Mutating an antibody Fv against a Companilactobacillus thioredoxin

The target was a thioredoxin from Companilactobacillus, a member of the family of small redox proteins built around a pair of cysteines. The site covered the loop and helix carrying those cysteines, where exposed aromatic side chains lie near several acidic ones.

Target sequence: MMNVLKNLTTENFSQKNETGINLLSFSKDWCAQCYTQQPILEQAAEKYRERIHFYQINADDNVDLIKKYNVLSAPSLVVEKDGRAVYDVAGFLDQEQLESIIAYYL

Starting Fv: VH: EVQLVESGGGLVQPGGSLRLSCAASGFTIYYKYIHWVRQAPGKGLEWVAVVKLSQGSTNYADSVKGRFTISADTSKNTAYLQMNSLRAEDTAVYYCSRLEGSSKLGLDYWGQGTLVTVSS VL: DIQMTQSPSSLSASVGDRVTITCRASQDIGIALAWYQQKPGKAPKLLIYSASYLQSGVPSRFSGSRSGTDFTLTISSLQPEDFATYYCQQIDFSRRRLTFGQGTKVEIK

Backbone model:
């Protein structure tokens, strides 16, 4: 299985789901913590695929999305509810931390 | 289906030039790192160069810097390796390969390679 | 530059054997290491990415592990199709370069 998170870019941003819960993951190229974060995100995306839309955004490729979400560093996570950002956090999240965030917003 | 297909290899004299192509299908190269990796006969793998168009990013191995130029053309979904001032030690099979960039630390798709032979 | 020391350079084994191949990095590279299999006349094939994660379609008898700067590829029960040359490869984040180990040829005993 290659990647269960949908790539979100400036070009396809209008196709983003606008209802329910989205998790937007921001990463950068050559970012050691981003690579460590990835398997944890993929496991959650598989577990919650029926209830949450998972997106990944390359911060180096999509500067306007970084500005839109006020993301200052990578890795970062933004939670959206019905298209509105309701939570954001910078830094690496282990499995327990990510699951706690998800549980709070479901 | 993701595919990479190399072409442009052949026999060339020392000091000559060749341009290799890496045609991609099943994905858009604009957002991916495309790498060239070579393998001399009976030898191991040697990384050569990388390009990522979305960031205008390139880099080269010291053994080829100043002689090789990597580029890419989004309209043709193709990466190129311009090889100048070729030497006998550049004789190798040249592979192109893809790196996801921000998610996976590994070259997940490879072409079948194109042979470059530098000899008199 | 980061040096990768892959060992052994070759080994002989029988079907069913447990095979262990190691790579040592000259400095801390985190999980920035991949393992590849290459058969004669073929392109390399990704086995393990990010030190320990199995690439899609790769049999579960392959596994990768990390202890500090020491990385290990293990084949738990060698199969006939596993006789090949194996390479580790690191990503140097600071120089934005890749470096391969010299390879380990796994031959039938």
């Amino acid at each position: 299985m290659m990647n269960v998170l949908k790539n979100l870019t400036t070009e396809n941003f209008s196709q983003k789901n606008e209802t329910g819960i989205n998790l937007l993951s921001f990463s950068k190229d050559w970012c050691a913590q981003c690579y460590t974060q990835q398997p944890i995100l993929e496991q959650a995306a598989e577990k919650y695929r029926e209830r949450i839309h998972f997106y990944q955004i390359n911060a180096d490729d999509n500067v306007d999305l970084i500005k839109k979400y006020n993301v200052l560093s990578a890795p970062s996570l933004v939670v959206e509810k019905d298209g509105r950002a309701v939570y954001d956090v910078a830094g690496f999240l282990d499995q327990e931390q990510l699951e706690s965030i998800i549980a709070y917003y479901l | 289906e993701v595919q990479l297909v190399e072409s442009g290899g052949g026999l060339v004299q020392p000091g000559g030039s060749l341009r290799l192509s890496c045609a991609a299908s099943g994905f858009t190269i604009y957002y991916k790192y495309i790498h060239w990796v070579r393998q001399a006969p009976g030898k191991g793998l040697e990384w050569v160069a990388v390009v990522k168009l979305s960031q205008g990013s390139t880099n080269y191995a010291d053994s080829v810097k100043g002689r090789f130029t990597i580029s890419a053309d989004t309209s043709k979904n193709t990466a190129y390796l311009q090889m100048n001032s070729l030497r006998a030690e550049d004789t190798a099979v040249y592979y192109c390969s893809r790196l996801e960039g921000s998610s996976k630390l590994g070259l997940d798709y490879w072409g079948q390679g194109t042979l470059v032979t530098v000899s008199s | 530059d980061i040096q990768m020391t892959q060992s052994p350079s070759s080994l002989s084994a029988s079907v069913g054997d447990r095979v262990t191949i190691t790579c040592r990095a000259s400095q801390d590279i985190g999980i920035a290491l991949a393992w590849y299999q290459q058969k004669p006349g073929k392109a390399p094939k990704l086995l393990i990415y990010s030190a320990s994660y199995l690439q899609s379609g790769v049999p579960s008898r392959f596994s990768g592990s990390r202890s500090g700067t020491d990385f290990t590829l293990t084949i738990s029960s060698l199969q006939p199709e596993d006789f090949a040359t194996y390479y580790c490869q690191q990503i140097d984040f600071s120089r934005r370069r890749l470096t391969f180990g010299q390879g380990t040829k796994v031959e039938i005993k």

HC and LC mark the binder's heavy and light chains, and residues without either label belong to the target. Numbering is sequential along each chain. All structures and effects on binding were computed, and none was measured in an experiment.

In the starting model, the HC faced the acidic side. HC Lys52 formed salt bridges with Asp29 and Asp61, HC Ser54 hydrogen-bonded to Asp61, and HC Gln55 to both aspartates. LC Ile91, Phe93 and Arg96 gathered around Trp30, while other LC residues reached Tyr35 and Pro39 on the helix. Each trial was compared with the parent sequence, meaning the best design up to that point.

In trial 1, LC p.Phe93Tyr in CDR-L3 was predicted to leave binding about unchanged. Phenylalanine had rested against Trp30, Ala32 and Tyr35, and tyrosine kept both aromatic neighbours but not Ala32. The ring seemed to do the work, with the hydroxyl adding no evident benefit, so the parent sequence stayed.

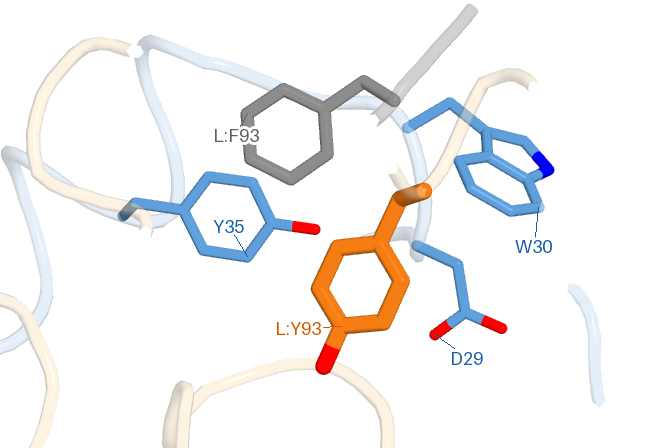
LC p.Phe93Tyr near Asp29, Trp30 and Tyr35, with the old binder laid onto the new pose, the old side chain gray, the new one orange and target residues blue. Each close-up shows one of several predicted models, with close polar atoms joined by dashes; a bond that most other predictions lack is treated as absent in the text.

Trial 2, HC p.Gln55Lys in CDR-H2, was predicted to weaken binding and was dropped. Glutamine had hydrogen-bonded to Asp29 and Asp61 and lain against Asp60. Lysine might look ideal among these acids, but the variant could not be placed reliably on the target. Possibly the amide's geometry mattered, or a second positive charge was unwelcome so near HC Lys52.

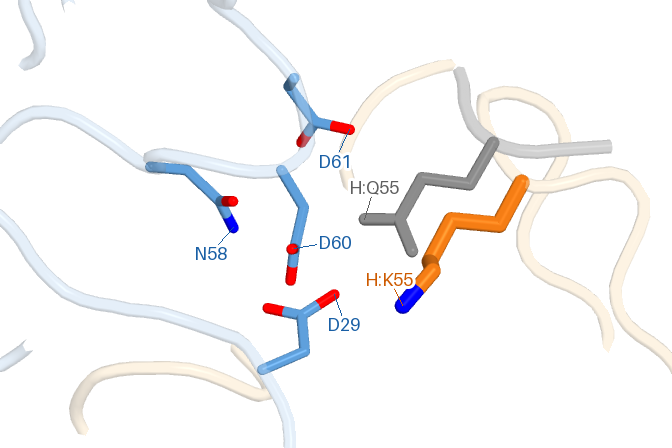
HC p.Gln55Lys with Asp29, Asn58, Asp60 and Asp61.

The trial 3 variant, HC p.Ser102Val + LC p.Arg96Val, was predicted to bind more weakly. HC Ser102 in CDR-H3 had made a backbone hydrogen bond to Asp29, and LC Arg96 had lain against Trp30. Valine is branched and nonpolar, and much shorter than arginine. The modelled binding mode was uncertain and the two effects could not be separated. Neither mutation was kept.

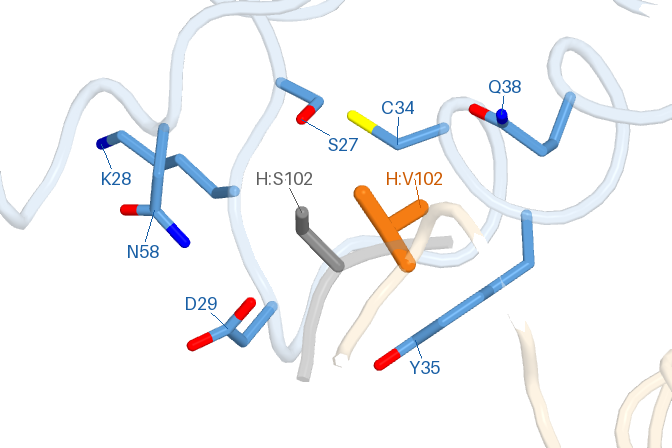
HC p.Ser102Val with Ser27, Lys28, Asp29 and Tyr35.

Trial 4 tested HC p.Lys104Arg in CDR-H3, which was predicted to strengthen binding. Lysine had no consistent partner, whereas arginine formed a salt bridge with Glu42. As the charge was the same, the gain probably came from the guanidinium group's reach and multiple hydrogen-bond donors. Elsewhere, HC Gln55 traded its bond to Asp29 for one to the Asp60 backbone, and LC Ile31 lost contact with Tyr35. This became the parent sequence.

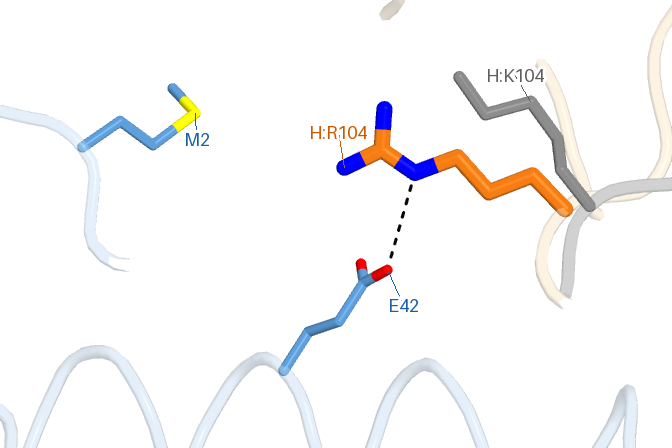
HC p.Lys104Arg with Met2 and Glu42.

With LC p.Phe93Asn in trial 5, the Fv was predicted to bind more weakly, and phenylalanine was retained. Its ring had covered Trp30, Ala32 and Tyr35, while the asparagine variant gave no trustworthy model of the complex. Since tyrosine had been tolerated, the likely problem was that a small polar amide could not replace a broad aromatic surface.

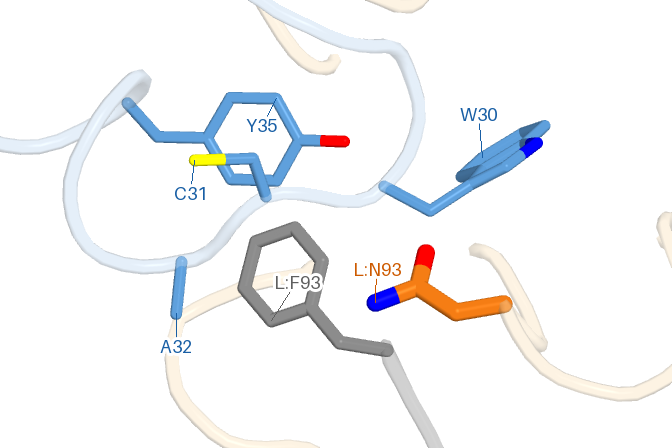
LC p.Phe93Asn with Trp30, Cys31, Ala32 and Tyr35.

Trial 6 combined HC p.Tyr33Leu + LC p.Ser50Ile and was predicted to bind more tightly. In CDR-H1, leucine gave up tyrosine's hydrogen bonds to Asp29 and Trp30 but still nestled against both. In CDR-L2, isoleucine reached Pro39, where serine had made no lasting contact, and HC Lys52 also settled against Asp29. A nonpolar side chain suits a proline ring, though neither mutation was tested alone. Both entered the parent sequence.

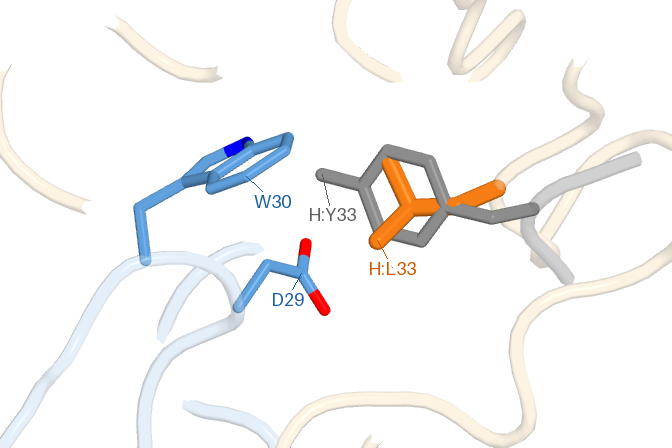
HC p.Tyr33Leu with Asp29 and Trp30.

In trial 7, LC p.Arg96Ile was predicted to weaken binding greatly and was discarded. Arginine had lain against Trp30, and with isoleucine the complex could not be modelled with confidence. Arginine can rest its long chain and flat, charged tip on an indole ring, which a short branched side chain probably could not reproduce.

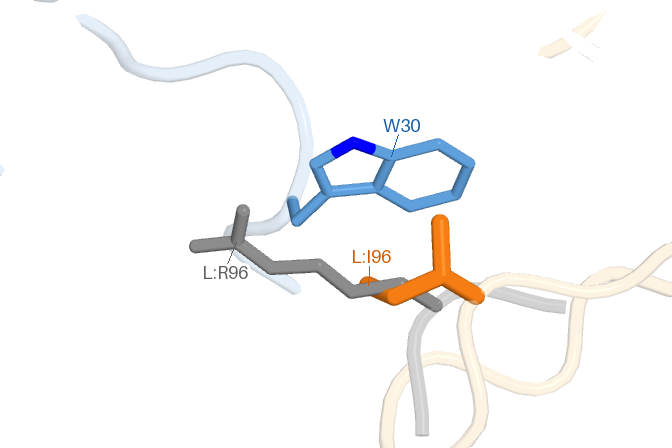
LC p.Arg96Ile with Trp30.

HC p.Ser102Asp, in trial 8, made little predicted difference to binding. Serine by then hydrogen-bonded to Ser27, while aspartate only grazed Asn7, Ser27, Gln38, Gln56 and Asn58. HC Leu33 also lost contact with Asp29. These neutral polar neighbours apparently tolerated a carboxylate without rewarding it, and the parent sequence was unchanged.

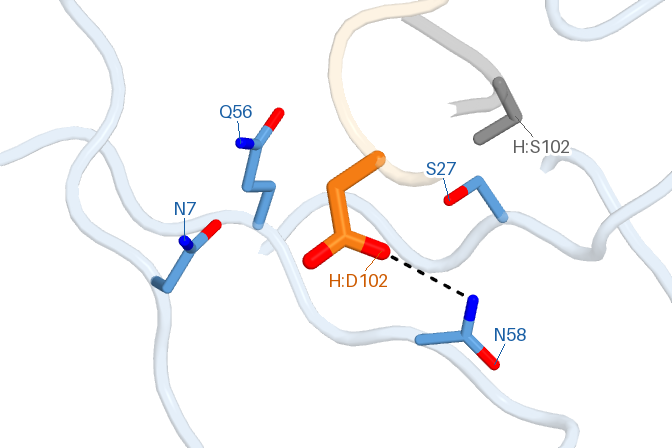
HC p.Ser102Asp near Asn7, Ser27, Gln56 and Asn58, with the old binder laid onto the new pose.

Trial 9, LC p.Tyr53Phe + LC p.Asp92Gly, was predicted to bind more weakly and was not carried forward. Phenylalanine sat on Pro39 in place of tyrosine, glycine only brushed Trp30 as aspartate had, and LC Ile50 gained a contact with Tyr35. The contacts did not explain the loss. Glycine may have loosened CDR-L3, but the missing hydroxyl could not be ruled out.

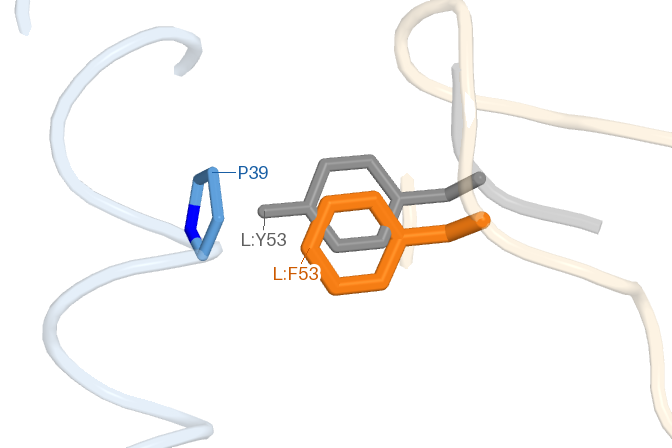
LC p.Tyr53Phe with Pro39.

For trial 10, HC p.Lys52Leu + HC p.Ser102Pro was predicted to weaken binding sharply, and both were rejected. Lysine had paired with Asp29 and Asp61, and serine had hydrogen-bonded to Ser27. No dependable pose emerged for the variant. Removing a positive charge from between two aspartates was a plausible cause, but proline also lacks serine's hydroxyl and restricts the backbone, so either could have contributed.

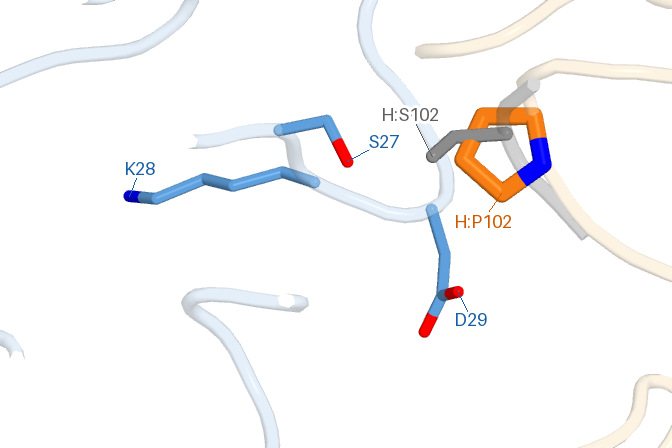
HC p.Ser102Pro near Ser27, Lys28 and Asp29, with the variant laid onto the earlier design's pose.

The trial 11 variant, LC p.Tyr53Arg + LC p.Phe93Trp, was predicted to bind far more weakly. Arginine exchanged tyrosine's contact with Pro39 for a salt bridge to Glu42, and tryptophan touched Trp30, Cys31, Ala32 and Tyr35, just as phenylalanine did in the parent sequence. Lost packing on the proline or crowding by the larger ring might have been responsible. Despite the new salt bridge, the pair was dropped.

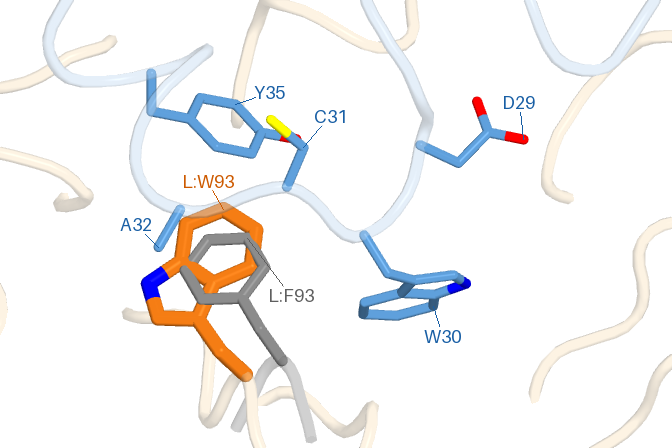
LC p.Phe93Trp with Trp30, Cys31, Ala32 and Tyr35.

Trial 12 introduced HC p.Tyr31His in CDR-H1, and predicted binding stayed about level. Both rings leaned on Asp61, suggesting that the smaller one was enough for this contact. With nothing gained, tyrosine remained.

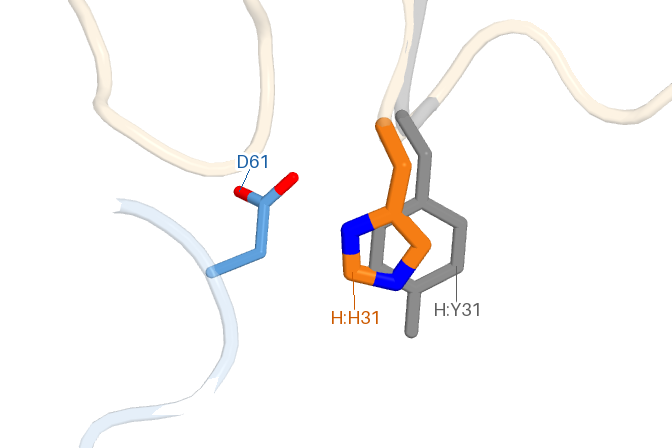
HC p.Tyr31His with Asp61.

In trial 13, LC p.Ile91Trp + LC p.Arg96Ile was predicted to weaken binding severely and was set aside. Both original residues had pressed against Trp30, and the variant's position on the target was uncertain. LC p.Arg96Ile alone had already caused a large predicted loss, so this showed little about tryptophan at LC position 91 except that it offered no rescue.

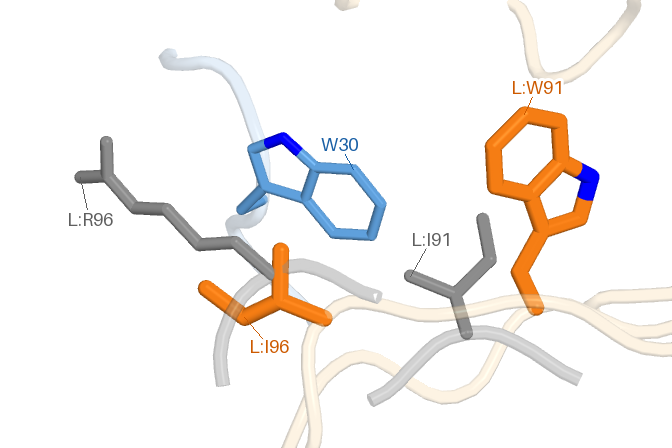
LC p.Ile91Trp + LC p.Arg96Ile with Trp30.

Trial 14, HC p.Gly101Pro in CDR-H3, was predicted to bind more tightly. Glycine had no stable contact in the parent sequence, whereas the proline ring lay against Asp29. HC Arg104 gained a hydrogen bond to Ser27, while HC Leu33 lost Asp29 and HC Leu105 lost Tyr35. Proline may have both added surface and held the loop in a useful shape. It was carried forward.

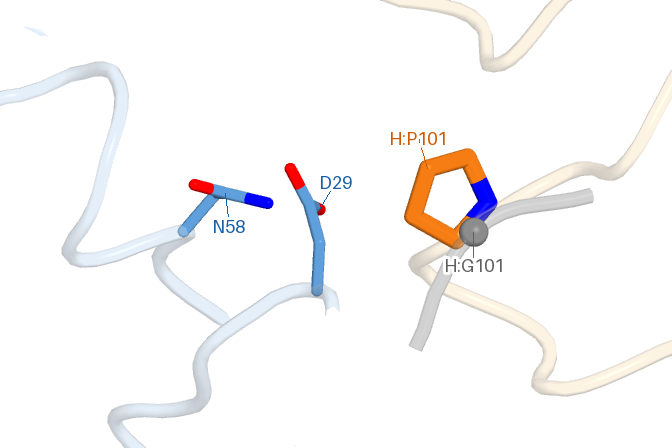
HC p.Gly101Pro with Asp29 and Asn58.

With HC p.Ser54Asp in trial 15, the Fv was predicted to bind much more weakly, so serine stayed. This CDR-H2 serine had hydrogen-bonded to Asp61, and the variant yielded no reliable pose. Replacing a hydrogen-bond donor with a carboxylate next to another carboxylate probably caused repulsion. Aspartate had been tolerated at HC position 102, where the residues it brushed were uncharged.

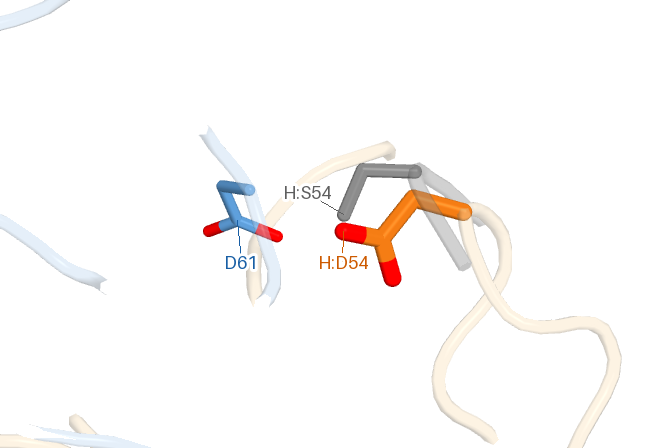
HC p.Ser54Asp with Asp61.

Trial 16 tried LC p.Arg96Trp, which was predicted to weaken binding greatly and was not kept. Where arginine had rested on Trp30, the tryptophan variant gave no convincing arrangement. A large aromatic had now fared as poorly as isoleucine, suggesting that the position needed arginine's charge or flexible reach more than hydrophobic bulk.

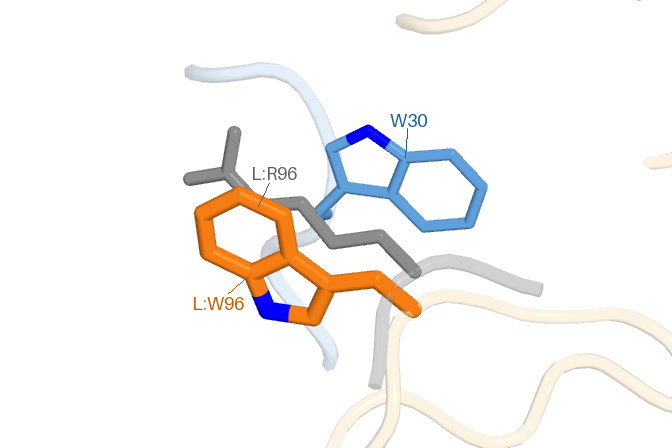
LC p.Arg96Trp with Trp30.

In trial 17, HC p.Leu105Lys in CDR-H3 was predicted to strengthen binding and was adopted. Neither residue made a persistent contact with the target, so direct interactions did not account for the gain. Extra positive charge near an acidic surface, or an effect on loop shape, might have helped.

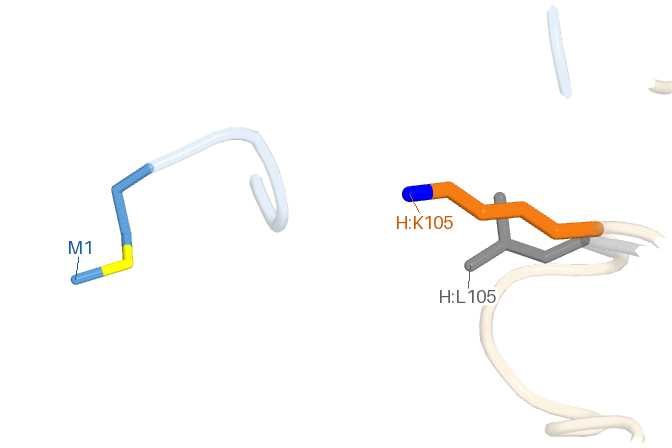
HC p.Leu105Lys with Met1.

That variant was the best overall. It carried HC p.Tyr33Leu + HC p.Gly101Pro + HC p.Lys104Arg + HC p.Leu105Lys + LC p.Ser50Ile and was predicted to bind far more tightly than the starting Fv, with a confidently modelled interface.

Final Fv: VH: EVQLVESGGGLVQPGGSLRLSCAASGFTIYYKLIHWVRQAPGKGLEWVAVVKLSQGSTNYADSVKGRFTISADTSKNTAYLQMNSLRAEDTAVYYCSRLEPSSRKGLDYWGQGTLVTVSS VL: DIQMTQSPSSLSASVGDRVTITCRASQDIGIALAWYQQKPGKAPKLLIYIASYLQSGVPSRFSGSRSGTDFTLTISSLQPEDFATYYCQQIDFSRRRLTFGQGTKVEIK

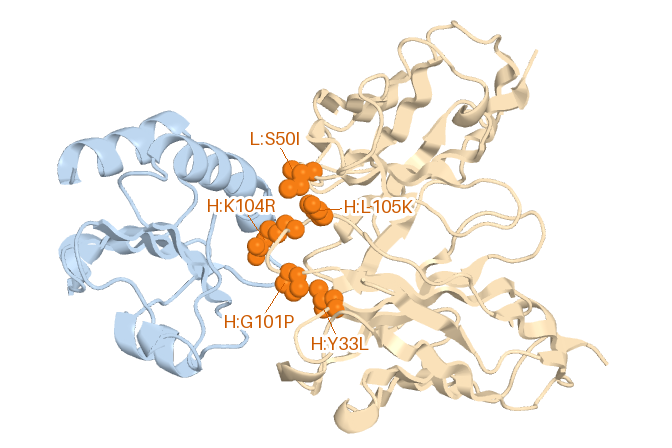
The final complex, with the target pale blue, the binder pale orange and the side chains that differ from the start as orange spheres.

On the acidic side, the predictions favored a positive charge and neutral hydrogen-bond donors: HC Lys52 between Asp29 and Asp61, with HC Ser54 and HC Gln55 bonding to Asp61. In CDR-H3 they favored HC Pro101 against Asp29, lysine at HC position 105 and arginine at HC position 104. In the final model that arginine no longer paired with Glu42, but hydrogen-bonded to Ser27, Gln38 and the Lys28 backbone while lying along Cys34 and Tyr35.

Around Trp30 and Tyr35, they favored nonpolar packing from LC Ile91 and a phenylalanine or tyrosine at LC position 93, together with arginine at LC position 96. LC Ile31 and LC Ala32 also met Tyr35, and LC Ile50 and LC Tyr53 covered Pro39. The predictions argued against hydrophobic replacements for LC Arg96, a small polar residue at LC position 93, an acid at HC position 54 and lysine at HC position 55. Replacing HC Lys52 or LC Tyr53 also looked risky, although those mutations were only tested in pairs.